Nanobody variants against a Neisseria MafI family immunity protein

The target is a MafI family immunity protein from Neisseria, or possibly one domain of it. The site is mostly helical, with hydrophobic side chains set among charged, largely acidic ones.

Target sequence: MKTLEKRMKALDKRIMKFGKSLEGRLDARLIESALDYIHYSERFLAFEILCTYIEDFDVRLTEQESREISFINKEFEIESTSD

Starting nanobody sequence: EVQLLESGGGEVQPGGSLRLSCAASGFTFGVIPDSWYRQAPGKQREWVSVILLDGYTQYAESVKGRFTISRDNAKNTLYLQMSSLRAEDTAVYYCARLEKLSGWSVKKSWGQGTLVTVKP

A model of the two together, with the target as the first chain:
Amino acid sequence: MKTLEKRMKALDKRIMKFGKSLEGRLDARLIESALDYIHYSERFLAFEILCTYIEDFDVRLTEQESREISFINKEFEIESTSD
Amino acid sequence: EVQLLESGGGEVQPGGSLRLSCAASGFTFGVIPDSWYRQAPGKQREWVSVILLDGYTQYAESVKGRFTISRDNAKNTLYLQMSSLRAEDTAVYYCARLEKLSGWSVKKSWGQGTLVTVKP
Repeated sequence: MKTLEKRMKALDKRIMKFGKSLEGRLDARLIESALDYIHYSERFLAFEILCTYIEDFDVRLTEQESREISFINKEFEIESTSD
Repeated sequence: EVQLLESGGGEVQPGGSLRLSCAASGFTFGVIPDSWYRQAPGKQREWVSVILLDGYTQYAESVKGRFTISRDNAKNTLYLQMSSLRAEDTAVYYCARLEKLSGWSVKKSWGQGTLVTVKP
């Protein structure tokens, strides 16, 4: 219980940092709108919206950013579906 | 159950106009970003436009100034007003929405599409 909460809070911070790193390559209003879902406890939705925008706007990612996506996806896949 | 139903497609001459509609049932537009996409024959599906909860809009460069996305929350309907249509706008047009599944899963839901043909 406590360990999962710590991992999820850390994941929220990673998603926020990742989203902010896209400034200049993705419209800031779109980034802010996506990240706002984290404030509603919808971190997965926030991340999936960002990924949709990356694809739709053909955002070119650095190698590090691509690895960050892979890490975040893996964290979501490893998680049980517990609330 | 969630359904998206596009309508309003048809044949039109270059320079013409069409208004596409997307009716939703089983969920409400305006909770997450709502988008239009299109797929021309033999090409990959491409994004056309998005409207955010607060009404902020963005458009693909190829349609800027010619297409307008809007949403009517009371009717739970998404619209795409198309004008100054060109042959290259010929495509099947889709509305799409992210659908939250159980747990951490999210899936993009699509309608069946509505065909827009701009005659040469």

All structures and outcomes here are computed, and none has been measured. Numbering runs sequentially along each chain and follows no antibody scheme.

At the start, the binder's CDR1 lies against target Y37, L45 and I49, CDR2 meets target D27, R29 and L30, and CDR3 reaches from around target L45 to F76, E79 and S80. The framework covers target D56 and F57. Each variant is built on, and compared with, the working design, meaning the best one so far.

1. Is the target predicted to be bound less tightly after G to R at position 103, in CDR3? Result: No, more tightly. The glycine has no stable contact, while the arginine sits near the like charge of target R43, which does not explain a gain. The benefit may be indirect, since binder W104 leaves target F44 and forms a hydrogen bond to D83. R103 joins the working design.

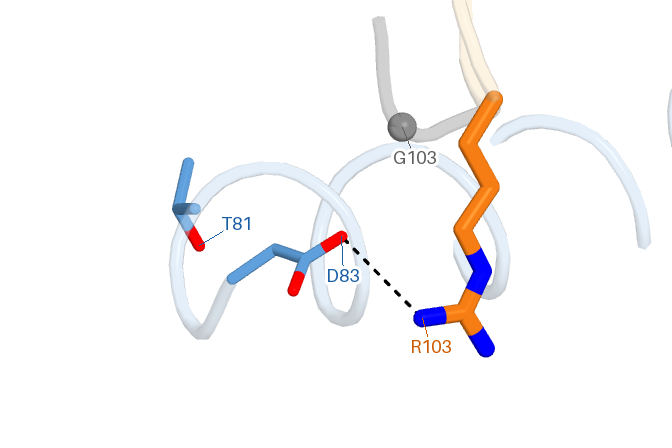
G to R at position 103, with the old residue in gray, the new one in orange and target T81 and D83 in blue. The close-ups each come from a single predicted structure, whose polar contacts are dashed; only those that persist from model to model count as bonds in the text.

2. For predicted binding, is Y to D at position 56, in CDR2, an upgrade or a downgrade? Result: A downgrade. The tyrosine hydrogen-bonds to target D27 and rests against D27, R29 and L30, whereas aspartate only grazes R29. Binder D54 also loses its salt bridge to target R29. A short acid probably covers too little of this patch, and Y56 stays.

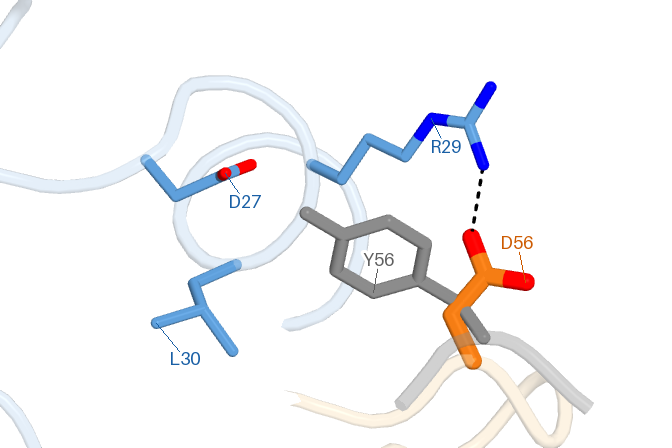
Y to D at position 56, beside target D27, R29 and L30.

3. Does Y to H at position 56 reduce the binder's computed affinity? Result: Yes, it reduces it. Histidine lies against target R29 and hydrogen-bonds to it, but gives up tyrosine's contacts with D27 and L30. The smaller ring seems unable to span all three residues.

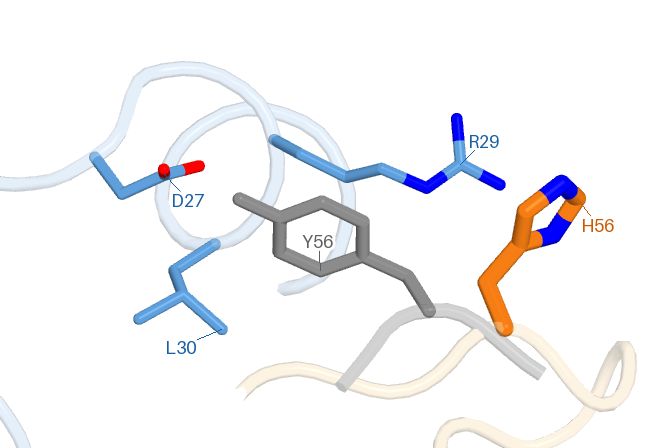
Y to H at position 56, with target D27, R29 and L30.

4. Briefly: what do V to M at position 31 and W to Y at position 104 do to modelled binding? Result: No appreciable effect. In CDR1, methionine keeps the backbone hydrogen bond to target Y37 and adds packing against Y37 and Y40. In CDR3, tyrosine loses contact with target D83 and hydrogen-bonds to E79 instead. The mutations may each be neutral or may cancel, and neither is kept.

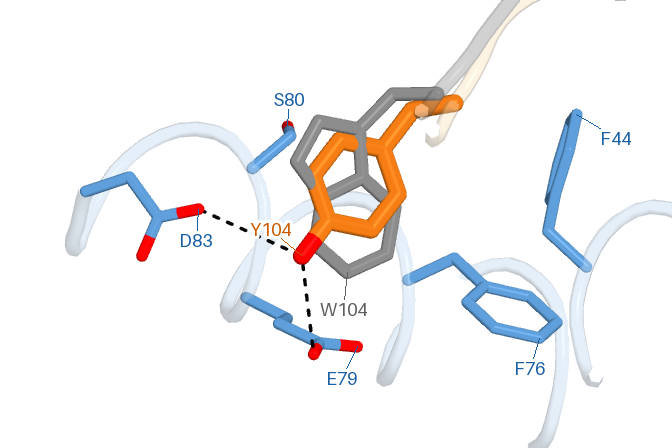
W to Y at position 104, among target F44, F76, E79, S80 and D83.

5. Is the target expected to be held less tightly after D to P at position 54, in CDR2? Result: Yes, far less tightly. Aspartate forms a salt bridge with target R29, while proline makes no lasting contact. Nearby, binder L52 loses target L30, and binder Q58 loses its hydrogen bond to target D27. Besides removing the charge, proline's constrained backbone may distort the loop.

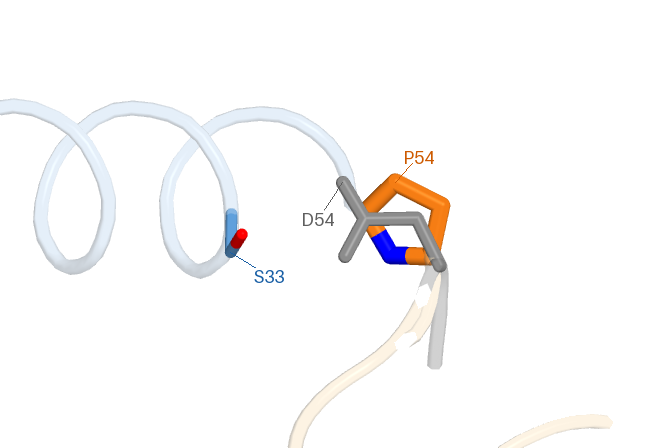
D to P at position 54 near target S33, with the old binder laid onto the new pose.

6. Is the variant with Y to E at position 56 and L to F at position 98 a predicted upgrade or downgrade? Result: A large downgrade. Beforehand, binder Y56 covers target D27, R29 and L30, and L98 in CDR3 touches target I49. The variant cannot be placed reliably on the target, so contacts cannot explain the loss or divide it between the mutations.

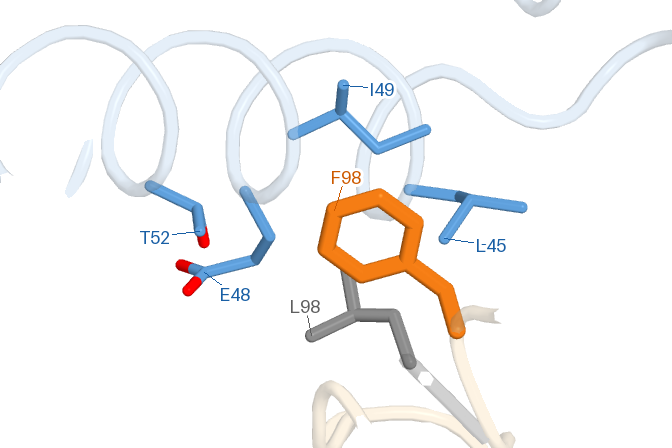
L to F at position 98, with target L45, E48, I49 and T52.

7. Does L to F at position 98, together with W to Y at position 104, reduce predicted affinity? Result: Yes, it reduces it. Phenylalanine keeps leucine's contact with target I49 and adds T52. Tyrosine hydrogen-bonds to target E79 but loses tryptophan's contacts with F76 and D83. Reduced coverage at 104 is a plausible cause, though the pair does not isolate it.

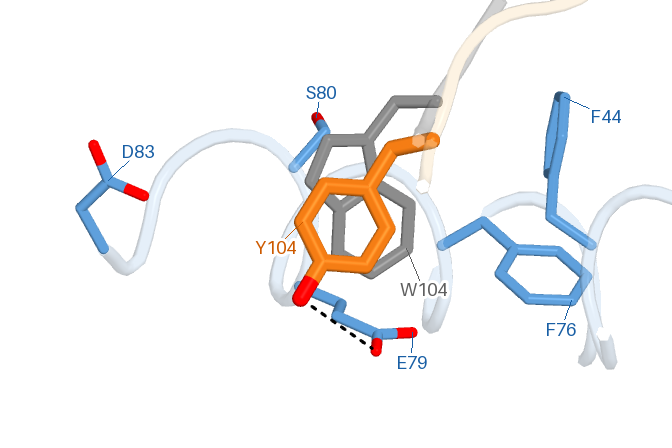
W to Y at position 104, shown with target F44, F76, E79, S80 and D83.

8. In short, how does Q to Y at position 58, in CDR2, affect computed binding? Result: It improves it greatly. Tyrosine retains glutamine's hydrogen bond to target D27 and its contact with F57, and adds packing against D27 and L30. The ring probably fills the hydrophobic space by L30 and F57, outweighing the contacts that binder Y56 loses with target D27 and L30. Y58 joins R103 in the working design.

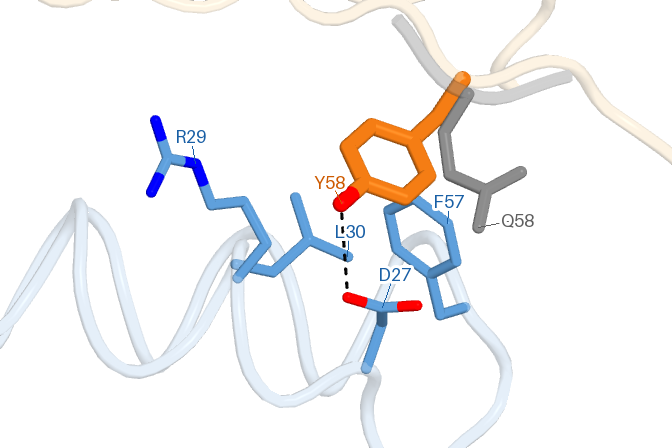
Q to Y at position 58, beside target D27, R29, L30 and F57.

9. Is the target predicted to be bound less tightly after P to F at position 33, in CDR1? Result: No, about as tightly. Proline rests on target Y37, and phenylalanine reaches Y53 instead. Among other shifts, binder I32 replaces L98 against target I49, and the hydrogen bond to target D27 passes from binder Y58 to Y56. Gains and losses appear to balance, and the working design is unchanged.

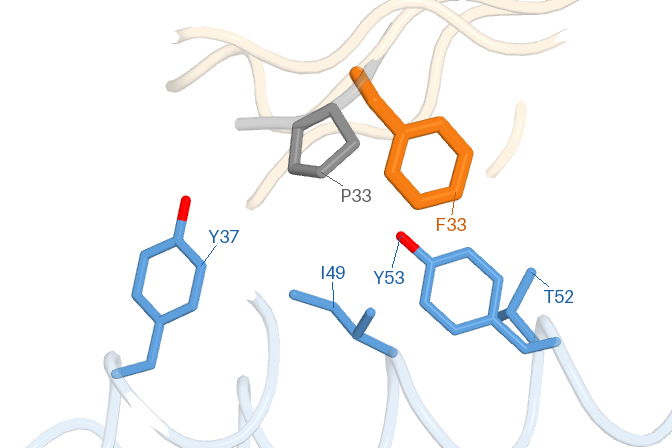
P to F at position 33, with target Y37, I49, T52 and Y53.

10. For modelled binding, is W to L at position 104 with K to S at position 108 an upgrade or a downgrade? Result: A downgrade. Leucine keeps much of tryptophan's patch, gaining target F44 but losing D83. Further along CDR3, serine loses lysine's faint contact with target T52. A new salt bridge from binder R103 to target E79 apparently cannot compensate, and either mutation could be responsible.

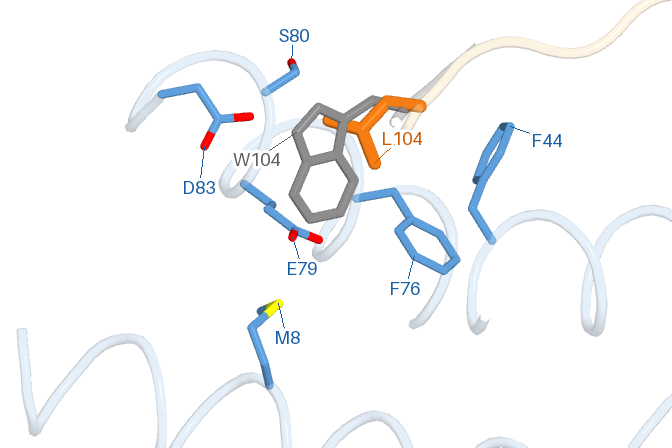
W to L at position 104, among target M8, F44, F76, E79, S80 and D83.

11. Does D to Q at position 54 reduce the expected affinity? Result: Yes, it reduces it. The salt bridge to target R29 gives way to a glancing contact with S33, although binder Y58 gains a hydrogen bond to R29. Both neutral replacements at 54 lose the bridge and fare worse, which suggests that the negative charge matters.

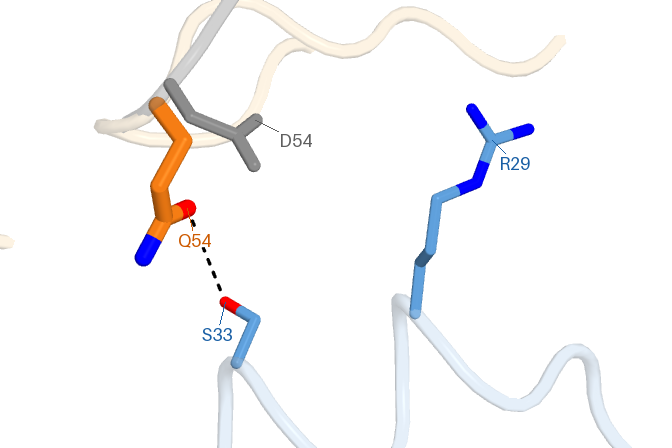
D to Q at position 54, near target R29 and S33.

12. Briefly: what do Y to Q at position 56 and V to L at position 106 do to predicted binding? Result: They impair it severely. Position 56 leaves target R29 and only skims D36 and Y40, while 106, in CDR3, trades target F44 for L45 and keeps E48. The whole binder shifts, and its framework Y37 and W47 lose their packing against target D56. Neither mutation can be singled out.

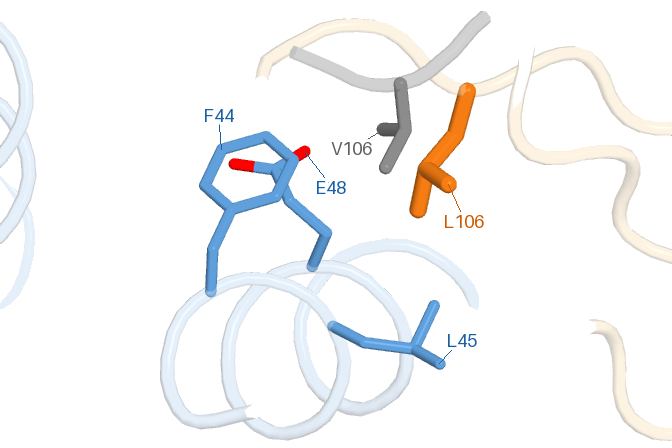
V to L at position 106, with target F44, L45 and E48.

13. Is the target expected to be bound less tightly after Y to L at position 58? Result: Yes, less tightly. Leucine still touches target D27, L30 and F57, but the hydrogen bond to D27 moves to binder Y56. The same handover occurs without a net penalty in variant 9, so losing the flat ring may matter more than losing that bond.

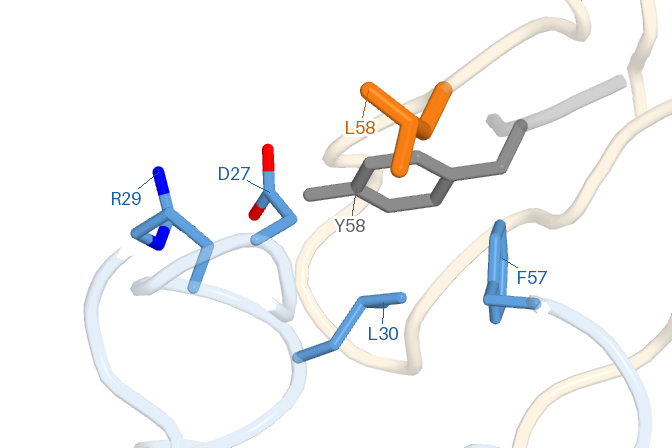
Y to L at position 58, beside target D27, R29, L30 and F57.

14. For computed binding, is L to V at position 53, in CDR2, an upgrade or a downgrade? Result: Neither; a sideways move. Leucine leans on target Y37, which the shorter valine scarcely reaches. That contact seems to contribute little, and the working design keeps L53.

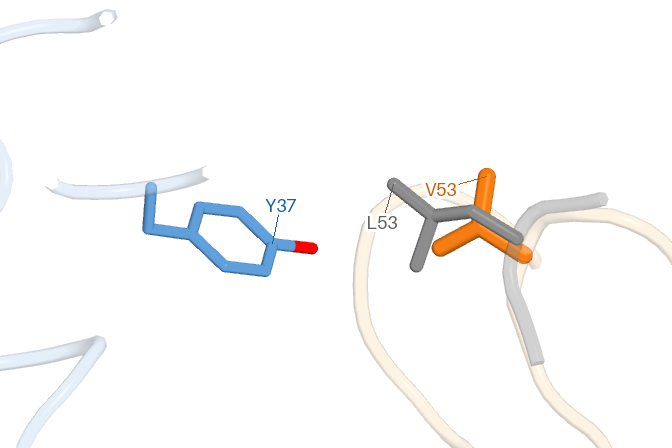
L to V at position 53, next to target Y37.

15. Does Y to W at position 58 reduce predicted affinity? Result: Yes, it reduces it sharply. Tryptophan meets the same target residues, D27, L30 and F57, without the hydrogen bond to D27. The contacts alone do not account for so large a drop. The bulkier double ring may fit poorly where tyrosine sits.

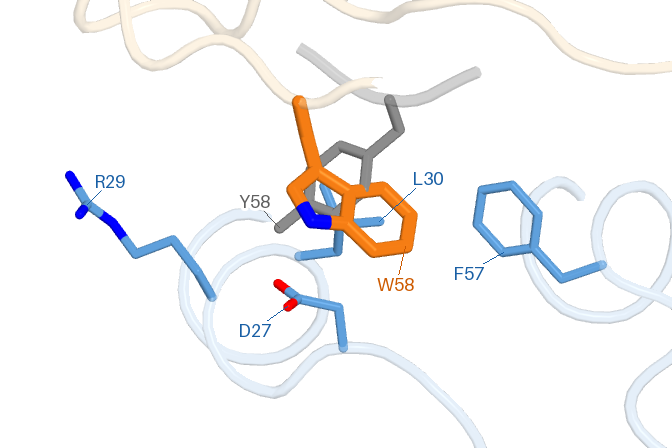
Y to W at position 58, with target D27, R29, L30 and F57.

16. In brief, what does Y to R at position 58 do to modelled binding? Result: It impairs it greatly. Arginine forms a salt bridge with target D27 but abandons tyrosine's contacts with L30 and F57. A charge pair appears to be a poor substitute for a well-fitted ring on this hydrophobic surface, and Y58 stays.

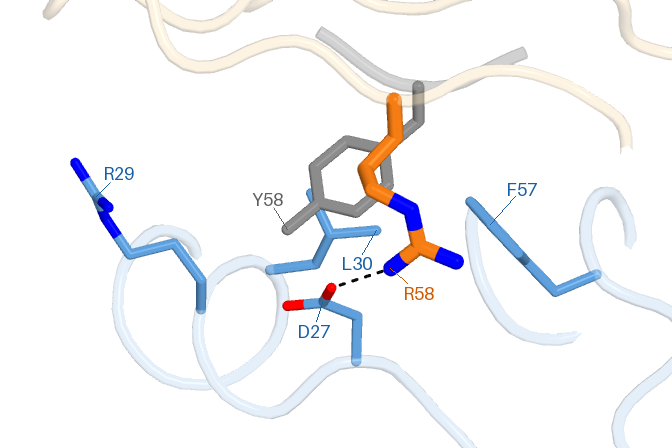
Y to R at position 58, near target D27, R29, L30 and F57.

17. Is the target predicted to be held less tightly after I to V at position 32 and S to T at position 105? Result: No, about equally tightly. In CDR1, valine rests on target L45 as isoleucine does. In CDR3, threonine, like serine, only brushes target F44. These conservative mutations change little at the interface, and neither is carried forward.

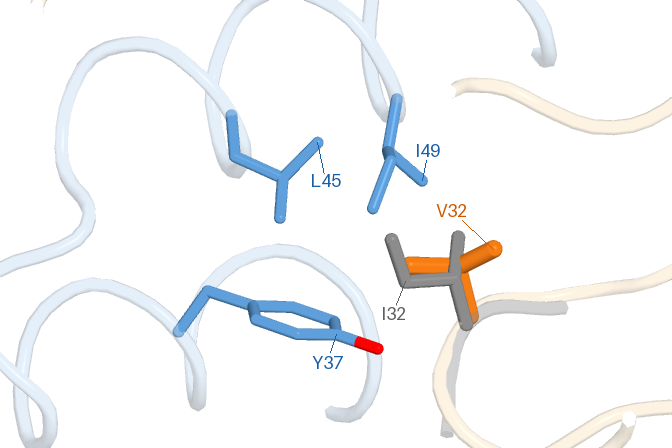
I to V at position 32, with target Y37, L45 and I49.

18. For predicted binding, is P to F at position 33 with L to F at position 98 an upgrade or a downgrade? Result: An upgrade. Position 33 moves from target Y37 to I49 and Y53, and position 98 adds target T52 to its contacts with E48 and I49. Binder I32 also gains target Y37 and I49. Since F33 alone is neutral in variant 9, F98 appears to help in its presence, perhaps because the rings cover adjoining parts of one helix. F98 is untested alone, and both mutations join the working design.

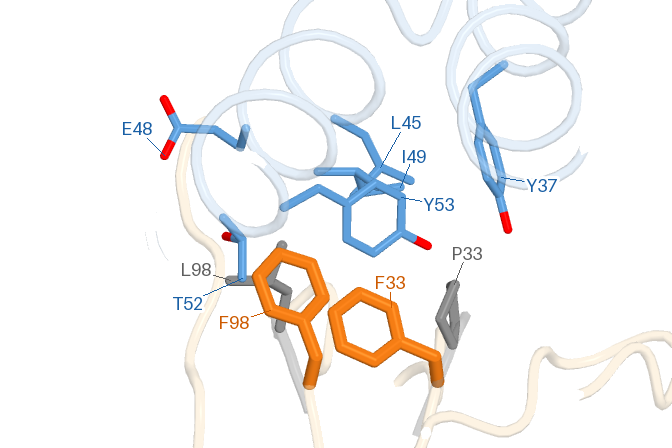
P to F at position 33 and L to F at position 98, with target Y37, L45, E48, I49, T52 and Y53.

19. Does V to R at position 106 reduce the binder's computed affinity? Result: Yes, by a large margin. Valine sits against target E48, but arginine lies on F44 and L45 without forming a salt bridge to that acid. Binder F98, K100 and W104 lose packing against target T52, L45 and D83, respectively. The long, charged side chain probably unsettles much of CDR3, and V106 stays.

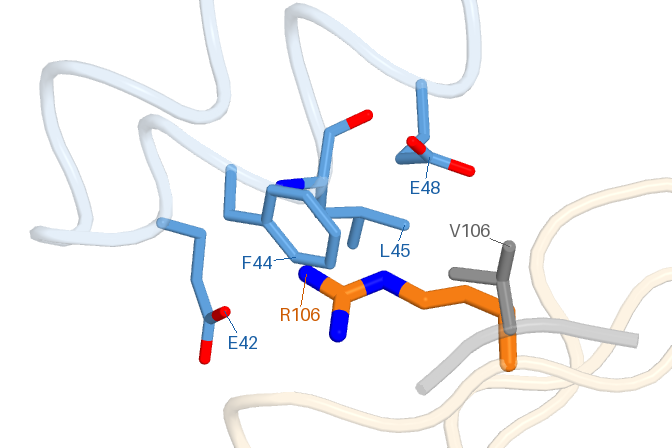
V to R at position 106, among target E42, F44, L45 and E48.

The best design overall is variant 18, which carries P to F at position 33, Q to Y at position 58, L to F at position 98 and G to R at position 103. It is predicted to bind far better than the start, and its interface is modelled with confidence.

Final sequence: EVQLLESGGGEVQPGGSLRLSCAASGFTFGVIFDSWYRQAPGKQREWVSVILLDGYTYYAESVKGRFTISRDNAKNTLYLQMSSLRAEDTAVYYCARFEKLSRWSVKKSWGQGTLVTVKP

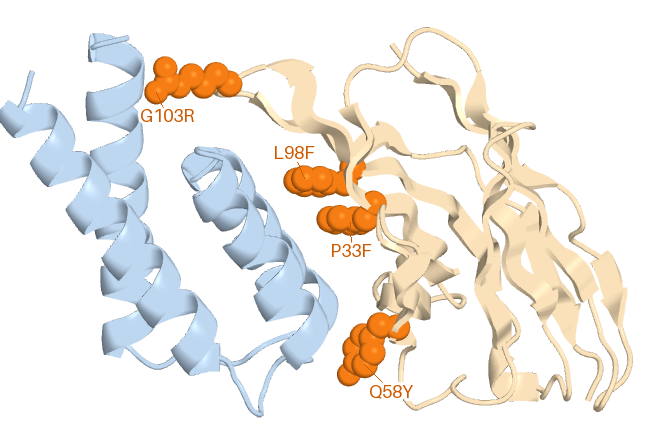
The whole final complex, with the target in pale blue, the binder in pale orange and the side chains that differ from the start as orange spheres.

What does this target want from a binder? The predictions point most clearly to CDR2. They favor tyrosine at 58 against target D27, L30 and F57, probably for its size and shape, since the final model lacks its hydrogen bond to D27. They also favor tyrosine at 56 over target R29 and L30, and aspartate at 54 paired with R29.

Across target E48, I49, T52 and Y53, the predictions favor phenylalanines at binder positions 33 and 98 together, with a compact valine at 106. Binder R103 and W104 suit the target's acidic end: in the final model, the arginine forms salt bridges with E79 and D83 despite nearby target R43, and the tryptophan spans F44, F76, E79, S80 and D83. The case for W104 is less direct, because it is replaced only in paired mutations. Binder Y37, W47 and K108 meet target D56, and binder K100 pairs with target E42, though no variant isolates their contributions.

The predictions argue against proline or loss of charge at 54, smaller polar side chains at 56, glutamine, leucine, tryptophan or arginine at 58, and arginine at 106. Even on this acidic site, an added positive charge is not expected to help where it displaces close hydrophobic packing.